The target is a cyanobacterial (Cyanophyceae) protein containing a co-chaperone DjlA N-terminal domain.

Target sequence: MNLLDTILGRENQAPEKLTSAEAFAAIALVAVTSDDLLSEQQVRNISSVLSRLKLFSSYSEDFIENLLEKNLNILRHDGFNALFNAAKESLSPELREVAFAVAADLVMTESIVTEEEKNFLTDLYQSLDIPRDSAIKILQVLMVKNQSL

Starting minibinder: GLEEKLRAIFKLFPTESLLSVLKKLAKVLKAEVATGKKKSAKEKKFLRRSLRRFLMAFNRKSNEAIAAGDPDVAENERLYNEIVALYRELIAR

This is the structural model for those sequences.
Amino acid sequence: MNLLDTILGRENQAPEKLTSAEAFAAIALVAVTSDDLLSEQQVRNISSVLSRLKLFSSYSEDFIENLLEKNLNILRHDGFNALFNAAKESLSPELREVAFAVAADLVMTESIVTEEEKNFLTDLYQSLDIPRDSAIKILQVLMVKNQSL
Amino acid sequence: GLEEKLRAIFKLFPTESLLSVLKKLAKVLKAEVATGKKKSAKEKKFLRRSLRRFLMAFNRKSNEAIAAGDPDVAENERLYNEIVALYRELIAR
């Protein structure tokens, strides 16, 4: 199974799971929005972050936007729990750490990190079953990368 | 103010039952909706962040409650839907 088949959610192989691409996009979505509406700036920011991942290196902006729209439709129709739980179950433990890093990067690049952001990121890594030590390492690196100098 | 009340309730998630926290949160949000007050852009930004935090906290606590066979699952879901609707109403004003 090539990467494209995995990303497109090859219907014959995983009819009830998100692809890895869809799952990453879902985690990014929940990190930047609480509702089923994304601003044009949020779409561009998510697309930019995803496009720099090796998983997404060959995908067009239109493809990434379609992934986001699919996830928004799940959010609208089935709710946050359905979307988040499906994304989590579609990712291995190692890929959940990557998804957390993507989400945390988006949170840190969109705004000043307040107590609400810290608590959200704590809830997120715990919900993804990421060990505390691993999550702290990820956050420490992102804090260095996002340092305003 | 509303921000302080919501932060105080969120601190209860680790120590109180999910149902108790949801009832308190719904009560505070209902009272705020009843004031009819419009929210500034800064207040709406806080409410979106607060809703995002709620969605994550509920997801974890609800999954734990379901796995444990908690008898309150249906009422938790009803309050969840109400709380989300109340947040969205405040944000839309």

All structures here are computed, so every effect on binding is a prediction rather than a measurement.

The first step changes the binder's Arg53 to Trp, Asn59 to Asp and Arg88 to Leu. On the target, Arg53 rests against Asn119, Asn59 packs on Phe80 and Phe84 while hydrogen bonding to Asn81 and Asn85, and Arg88 grazes Asp35 and Asp36. Predicted affinity falls sharply. Trp53 gains contacts, but Leu88 has no steady partner, and Asp59 loses the aromatic rings and the bond to Asn81. A charge may sit poorly beside those rings.

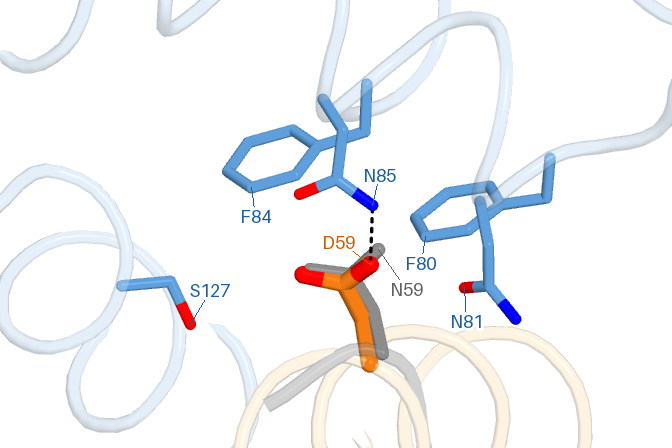
Asn59 to Asp near target Phe80, Asn81, Phe84 and Asn85, with the old side chain gray, the new one orange and target residues blue. Each close-up shows one of several predicted models, with close polar atoms joined by dashes; the text follows the consensus of the predictions, so the two can differ.

Again from the starting binder, Arg49 goes to Gly and Arg88 to Lys. Arg49, in helix 3, hydrogen bonds to the target's Ser111 and pairs with Glu117; Arg88, in helix 4, only skims the loop at Asp35 and Asp36. Predicted affinity rises, and this becomes the working design. Gly49 makes little contact, but Lys88 lies against Asp35 and forms a salt bridge with Asp36, and binder Arg7 now reaches target Glu115. These gains may outweigh the lost pairing.

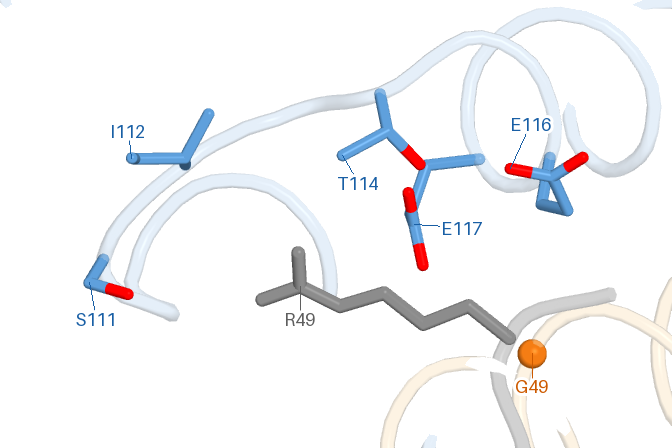
Arg49 to Gly, with target Ser111, Glu116 and Glu117.

Next come Arg48 to Met, Ser50 to Ala and Tyr80 to Phe. Binder Arg48 has a backbone hydrogen bond to target Ser34, while Ser50 and Tyr80 only brush the target's Glu116 and Phe80, respectively. The variant scores far below the working design. Met48 loses the bond, the other two sites make no steady contact, and binder Arg7 leaves Glu115. Since Met keeps the same backbone, a small shift in docking may be responsible.

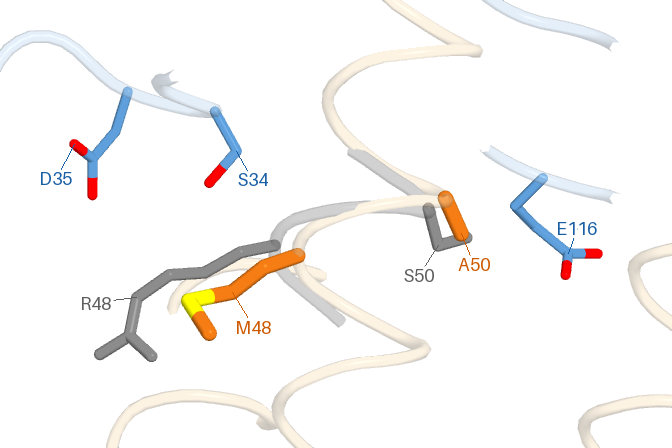
Arg48 to Met and Ser50 to Ala, with target Ser34, Asp35 and Glu116.

The fourth step pairs Phe46 to Tyr with Arg60 to Gln. Phe46 leans on the target's Glu116, and Arg60 in the working design forms a salt bridge with Asp123 and a hydrogen bond with Gln126. By the model, the result is much less likely to bind. Tyr46 keeps its contact, whereas Gln60 hardly reaches Gln126, so the shorter, uncharged side chain is the likelier cause.

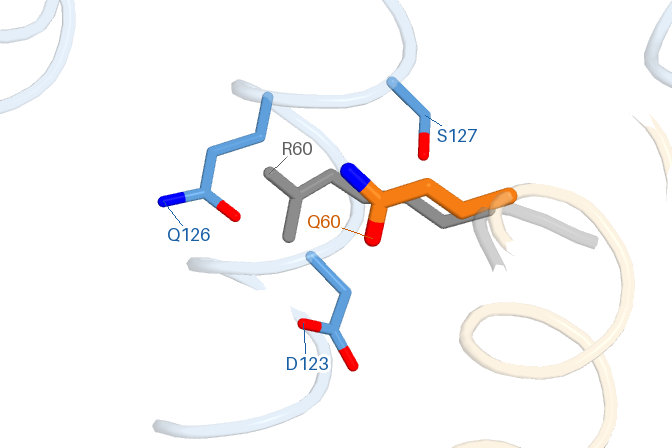
Arg60 to Gln, with target Asp123, Gln126 and Ser127.

Three mutations in helix 3 follow: Ala41 to Glu, Arg53 to Ala and Leu55 to Asn. Ala41 has no steady partner, Arg53 now pairs with the target's Glu115 and Glu116 and touches Asn119, and Leu55 lies on Ser34 and Phe80. Predicted affinity increases, and all three join the working design. Glu41 stays off the interface, Ala53 sits against Glu116 and Asn55 keeps Phe80. Binder Arg52 gains packing on Ala31 and a salt bridge with Glu110, perhaps because trimming its neighbor lets the helix settle.

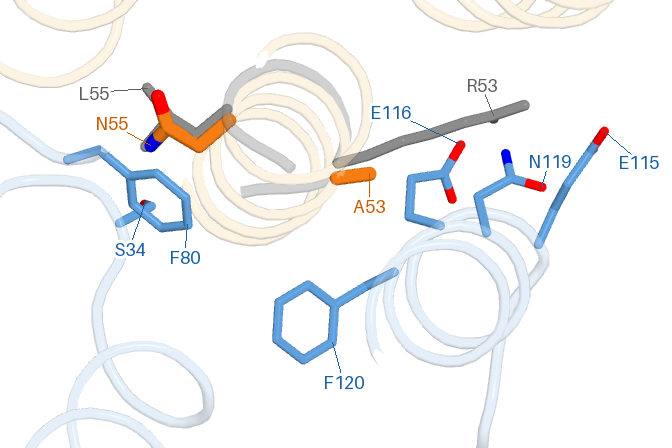
Arg53 to Ala and Leu55 to Asn, with target Ser34, Phe80, Glu115, Glu116 and Asn119.

The sixth step combines Phe46 to Tyr, Arg52 to Gln and Arg60 to Lys. Phe46 touches target Glu116, and Arg60 holds Asp123 and Gln126. Arg52 bonds to the Ala31 backbone, lies on Phe120 and pairs with Glu110 and Glu117. Predicted affinity drops steeply. The model cannot place this binder with confidence, so there are no contacts to interpret, though replacing two well-connected arginines is a plausible cause.

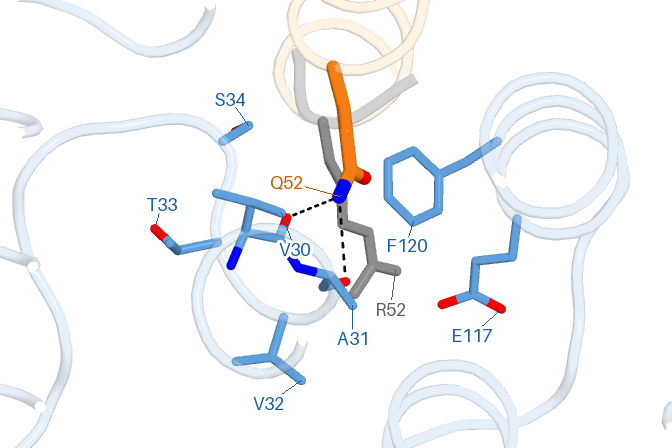
Arg52 to Gln, with target Ala31, Glu117 and Phe120.

Then Leu51 goes to Arg, Ala53 to Gly and Asn59 to Ala. These binder residues meet, in order, target Ser34, Glu116 and the patch of Phe80, Asn81, Phe84 and Asn85. This version scores below the working design. Arg51 adds hydrogen bonds to Ser34, but Ala59 retains only Phe80, and Gly53 makes just glancing contact. Losing the amide at 59 probably costs something, and glycine may loosen the helix.

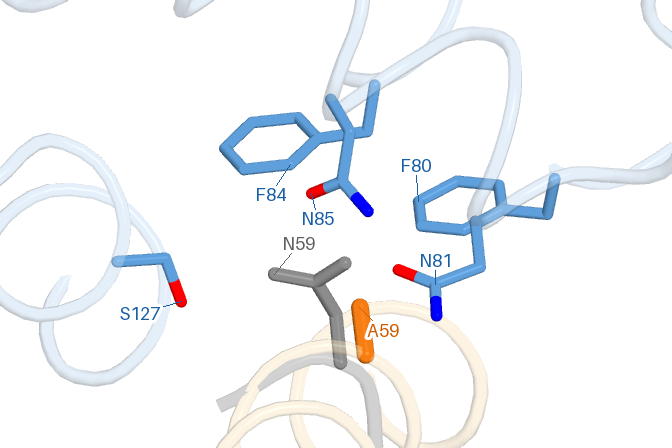
Asn59 to Ala, with target Phe80, Asn81, Phe84 and Asn85.

The eighth step changes Arg52 to Leu and Arg60 to Thr, at the binder's links to target Ala31, Glu110, Glu117 and Phe120 and to Asp123 and Gln126. Predicted affinity decreases greatly. Leu52 still fits against Ala31 and Phe120 but can form neither a side-chain hydrogen bond nor a salt bridge, and Thr60 scarcely reaches the target. Hydrophobic packing alone seems a poor substitute on so acidic a surface.

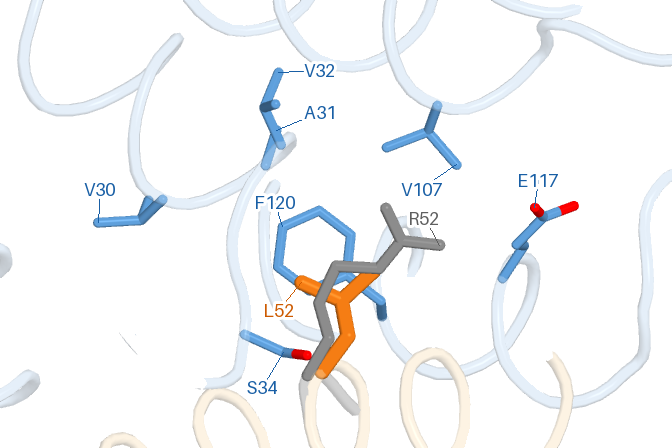
Arg52 to Leu, with target Ala31, Glu117 and Phe120.

Next, Phe10 to Tyr in helix 1 accompanies Ala53 to Arg. Phe10 grazes the target's Asn119, and Ala53 touches Glu116. The pair scores well below the working design. Tyr10 has no steady contact, and the restored Arg53 reaches Asn119 without finding a salt bridge. Binder Arg52 loses Glu110 and Arg7 loses Glu115, which fits the idea that a long side chain at 53 disturbs its neighbors.

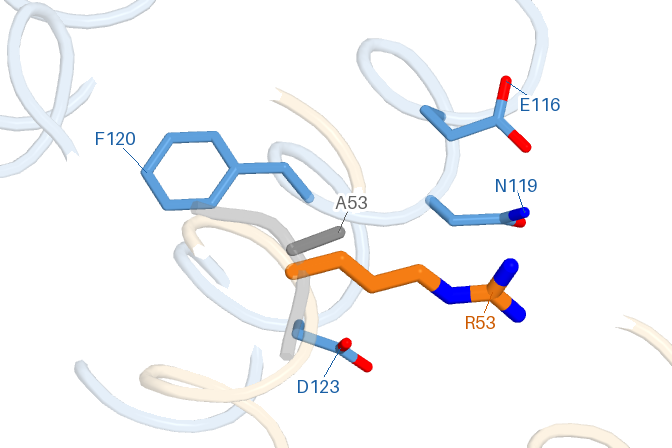
Ala53 to Arg, with target Glu116, Asn119, Phe120 and Asp123.

The tenth step takes Ala53 to Tyr, Asn59 to Thr and Arg60 to Ser. On the target, these residues contact Glu116, the patch around Asn81 and Asn85, and Asp123 and Gln126, respectively. Predicted affinity falls. Tyr53 lies on Asn119 and Phe120, and binder Asn55 gains a bond to the Ser34 backbone. Thr59 packs without hydrogen bonding, however, and Ser60 only brushes Ser127, so the lost polar contacts probably outweigh the gains.

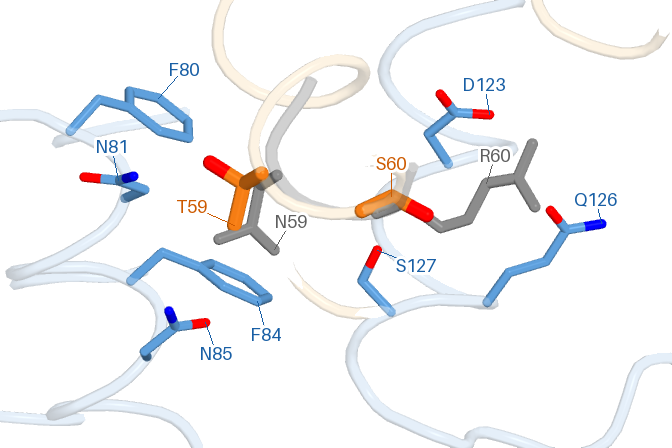
Asn59 to Thr and Arg60 to Ser, with target Asn81, Asn85, Asp123 and Gln126.

Gly49 to Val, Phe58 to Leu and Arg60 to Glu come next. Gly49 skims the target's Glu116 and Glu117, Phe58 rests on Asn81, and Arg60 engages Asp123 and Gln126. The model finds this binder far less likely to bind. Val49 now packs against the glutamates, but Leu58 leaves Asn81 and Glu60 loses arginine's partners. A negative charge near Asp123 is likely to be repelled.

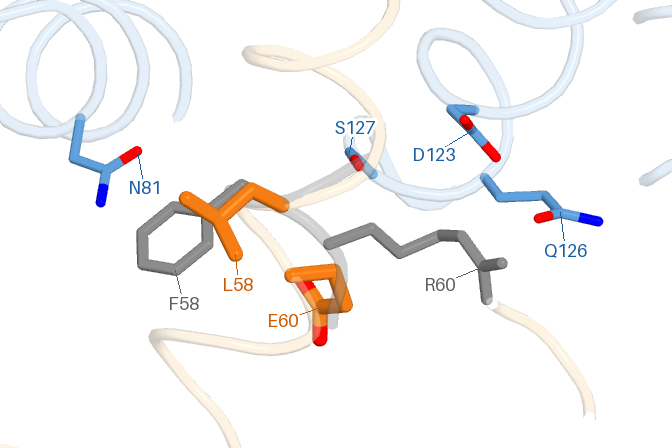
Arg60 to Glu and Phe58 to Leu, with target Asn81, Asp123 and Gln126.

The twelfth step mutates Ser50 to Gln, Arg52 to Lys and Asn59 to Arg. Ser50 lightly touches target Glu116, Arg52 spans Ala31, Phe120, Glu110 and Glu117, and Asn59 bonds to Asn81 and Asn85. There is a large decrease in predicted affinity. Gln50 bonds to Glu116, and Lys52 keeps most of arginine's partners, though not Glu110. Arg59 preserves the hydrogen bonds but brings positive charge near the target's own Lys88, and binder Phe58 and Asn63 lose their contacts. Repulsion and crowding may both contribute.

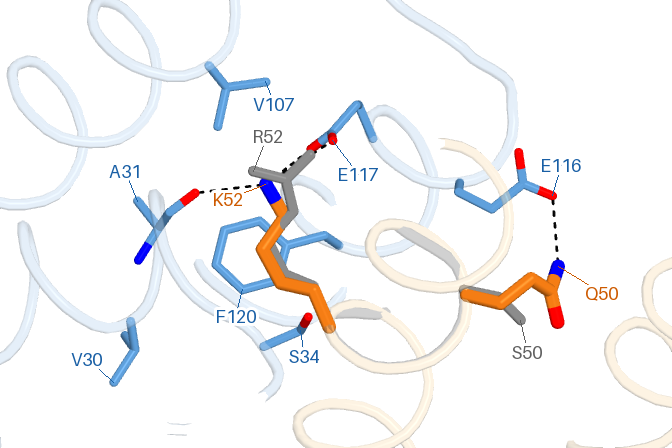
Arg52 to Lys and Ser50 to Gln, with target Ala31, Glu116, Glu117 and Phe120.

Then Arg7 goes to Met, Ser50 to Thr and Leu51 to Pro. Arg7 reaches from helix 1 to pair with the target's Glu115 and Glu116, Ser50 grazes Glu116, and Leu51 lies on Ser34. Predicted affinity falls a long way. Met7 still touches Glu115 but has no charge to offer, while Thr50 and Pro51 keep the old contacts. Binder Arg52 and Arg60 also lose their salt bridges, possibly because proline distorts helix 3.

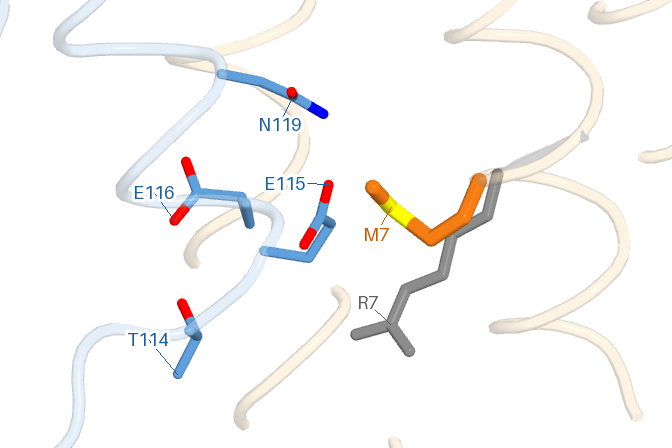
Arg7 to Met, with target Glu115 and Glu116.

The fourteenth step brings Phe10 to Ser, Ala53 to Asn and Lys88 to His. Phe10 is at the edge of target Asn119, Ala53 meets Glu116, and Lys88 holds Asp35 and Asp36. Predicted affinity decreases. Asn53 bonds to the Glu116 backbone and touches Phe120, but Ser10 has no steady partner, and binder Arg52 loses Glu110. His88, shorter and mostly neutral, gives up the Asp36 salt bridge, which may add to the cost.

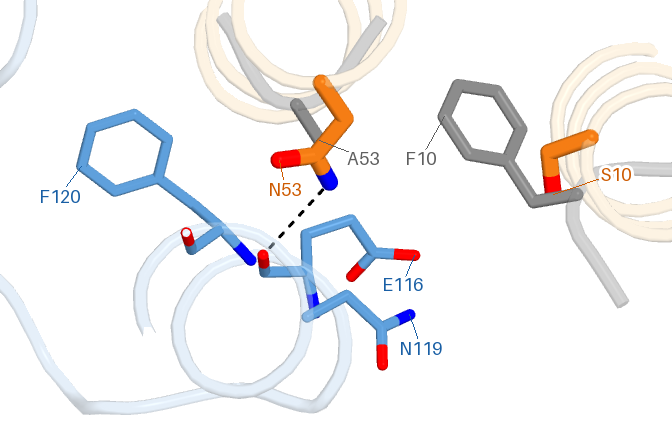
Ala53 to Asn and Phe10 to Ser, with target Glu116, Asn119 and Phe120.

Lys11 to Met, Asn55 to Glu and Met56 to Ile follow. Lys11 brushes the target's Glu115, Asn55 touches Phe80, and Met56 nestles among Phe80, Phe84, Phe120, Asp123 and Leu124. The mutant scores far below the working design. Glu55 and Ile56 keep the same partners, Met11 has none, and binder Arg52 loses Glu110, which does little to explain so large a drop. Branched isoleucine may fit less well, or Glu55 may add unwelcome negative charge.

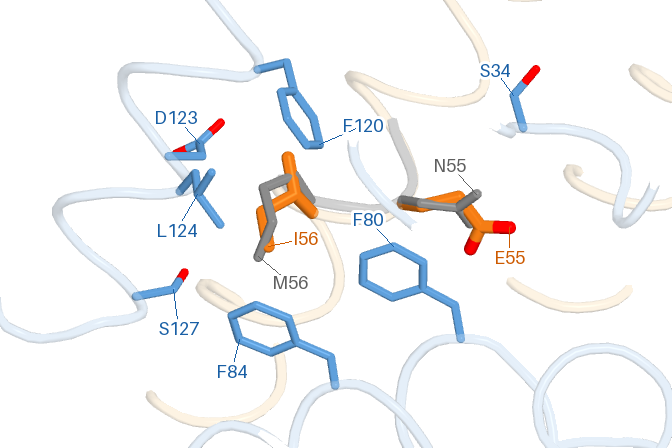
Met56 to Ile and Asn55 to Glu, with target Phe80, Phe84, Phe120 and Leu124.

In helix 4, Tyr80 goes to Phe and Lys88 to Arg. Binder Tyr80 is in faint contact with target Phe80, and Lys88 touches Asp35 and pairs with Asp36. Predicted affinity is essentially unchanged, and the working design stays. The new phenylalanine is just as peripheral, and Arg88 keeps Asp35 without the salt bridge. That bridge may therefore matter less than the second step suggested.

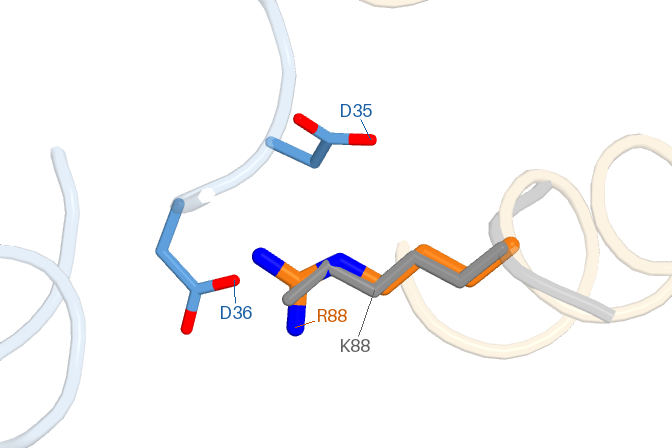
Lys88 to Arg, with target Asp35 and Asp36.

The best design is the one from the fifth step, carrying Ala41 to Glu, Arg49 to Gly, Arg53 to Ala, Leu55 to Asn and Arg88 to Lys. Its predicted affinity is far above that of the start, and its interface is modeled with confidence.

Final sequence: GLEEKLRAIFKLFPTESLLSVLKKLAKVLKAEVATGKKKSEKEKKFLRGSLRAFNMAFNRKSNEAIAAGDPDVAENERLYNEIVALYKELIAR

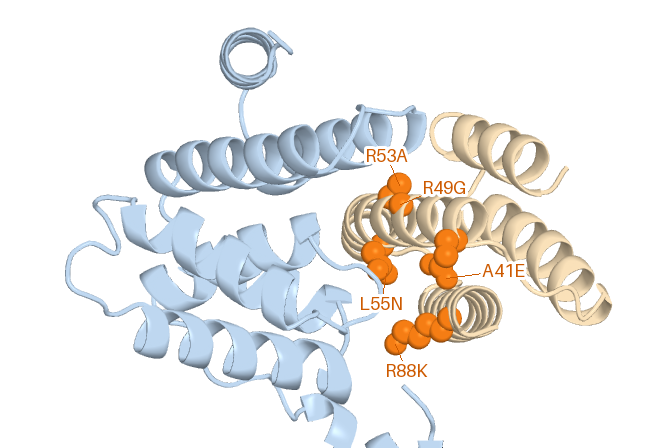
The final complex, with the target pale blue, the binder pale orange and side chains that differ from the start as orange spheres.

Because the mutations came in groups, lessons about single positions are inferences. The predictions favor a binder that lays helix 3 across the target, with Met56 in the hydrophobic patch of Phe80, Phe84, Phe120 and Leu124. Around it, they favor long, positive side chains facing the target's acids: Arg52 at Glu110, Glu117 and the Ala31 backbone, Arg60 at Asp123, and Arg7 at Glu115 and Glu116. Lys or Arg serves at binder position 88, beside Asp35. The target's Asn81 and Asn85 appear best met by neutral Asn59, supported by Phe58 and Asn63.

The favored design also keeps positions 49 and 53 small, with Gly and Ala, so more positive charge or more contact does not always help. The predictions argue against replacing Arg52 or Arg60, even with lysine, and against a charge at 59, a large side chain at 53 or proline within helix 3.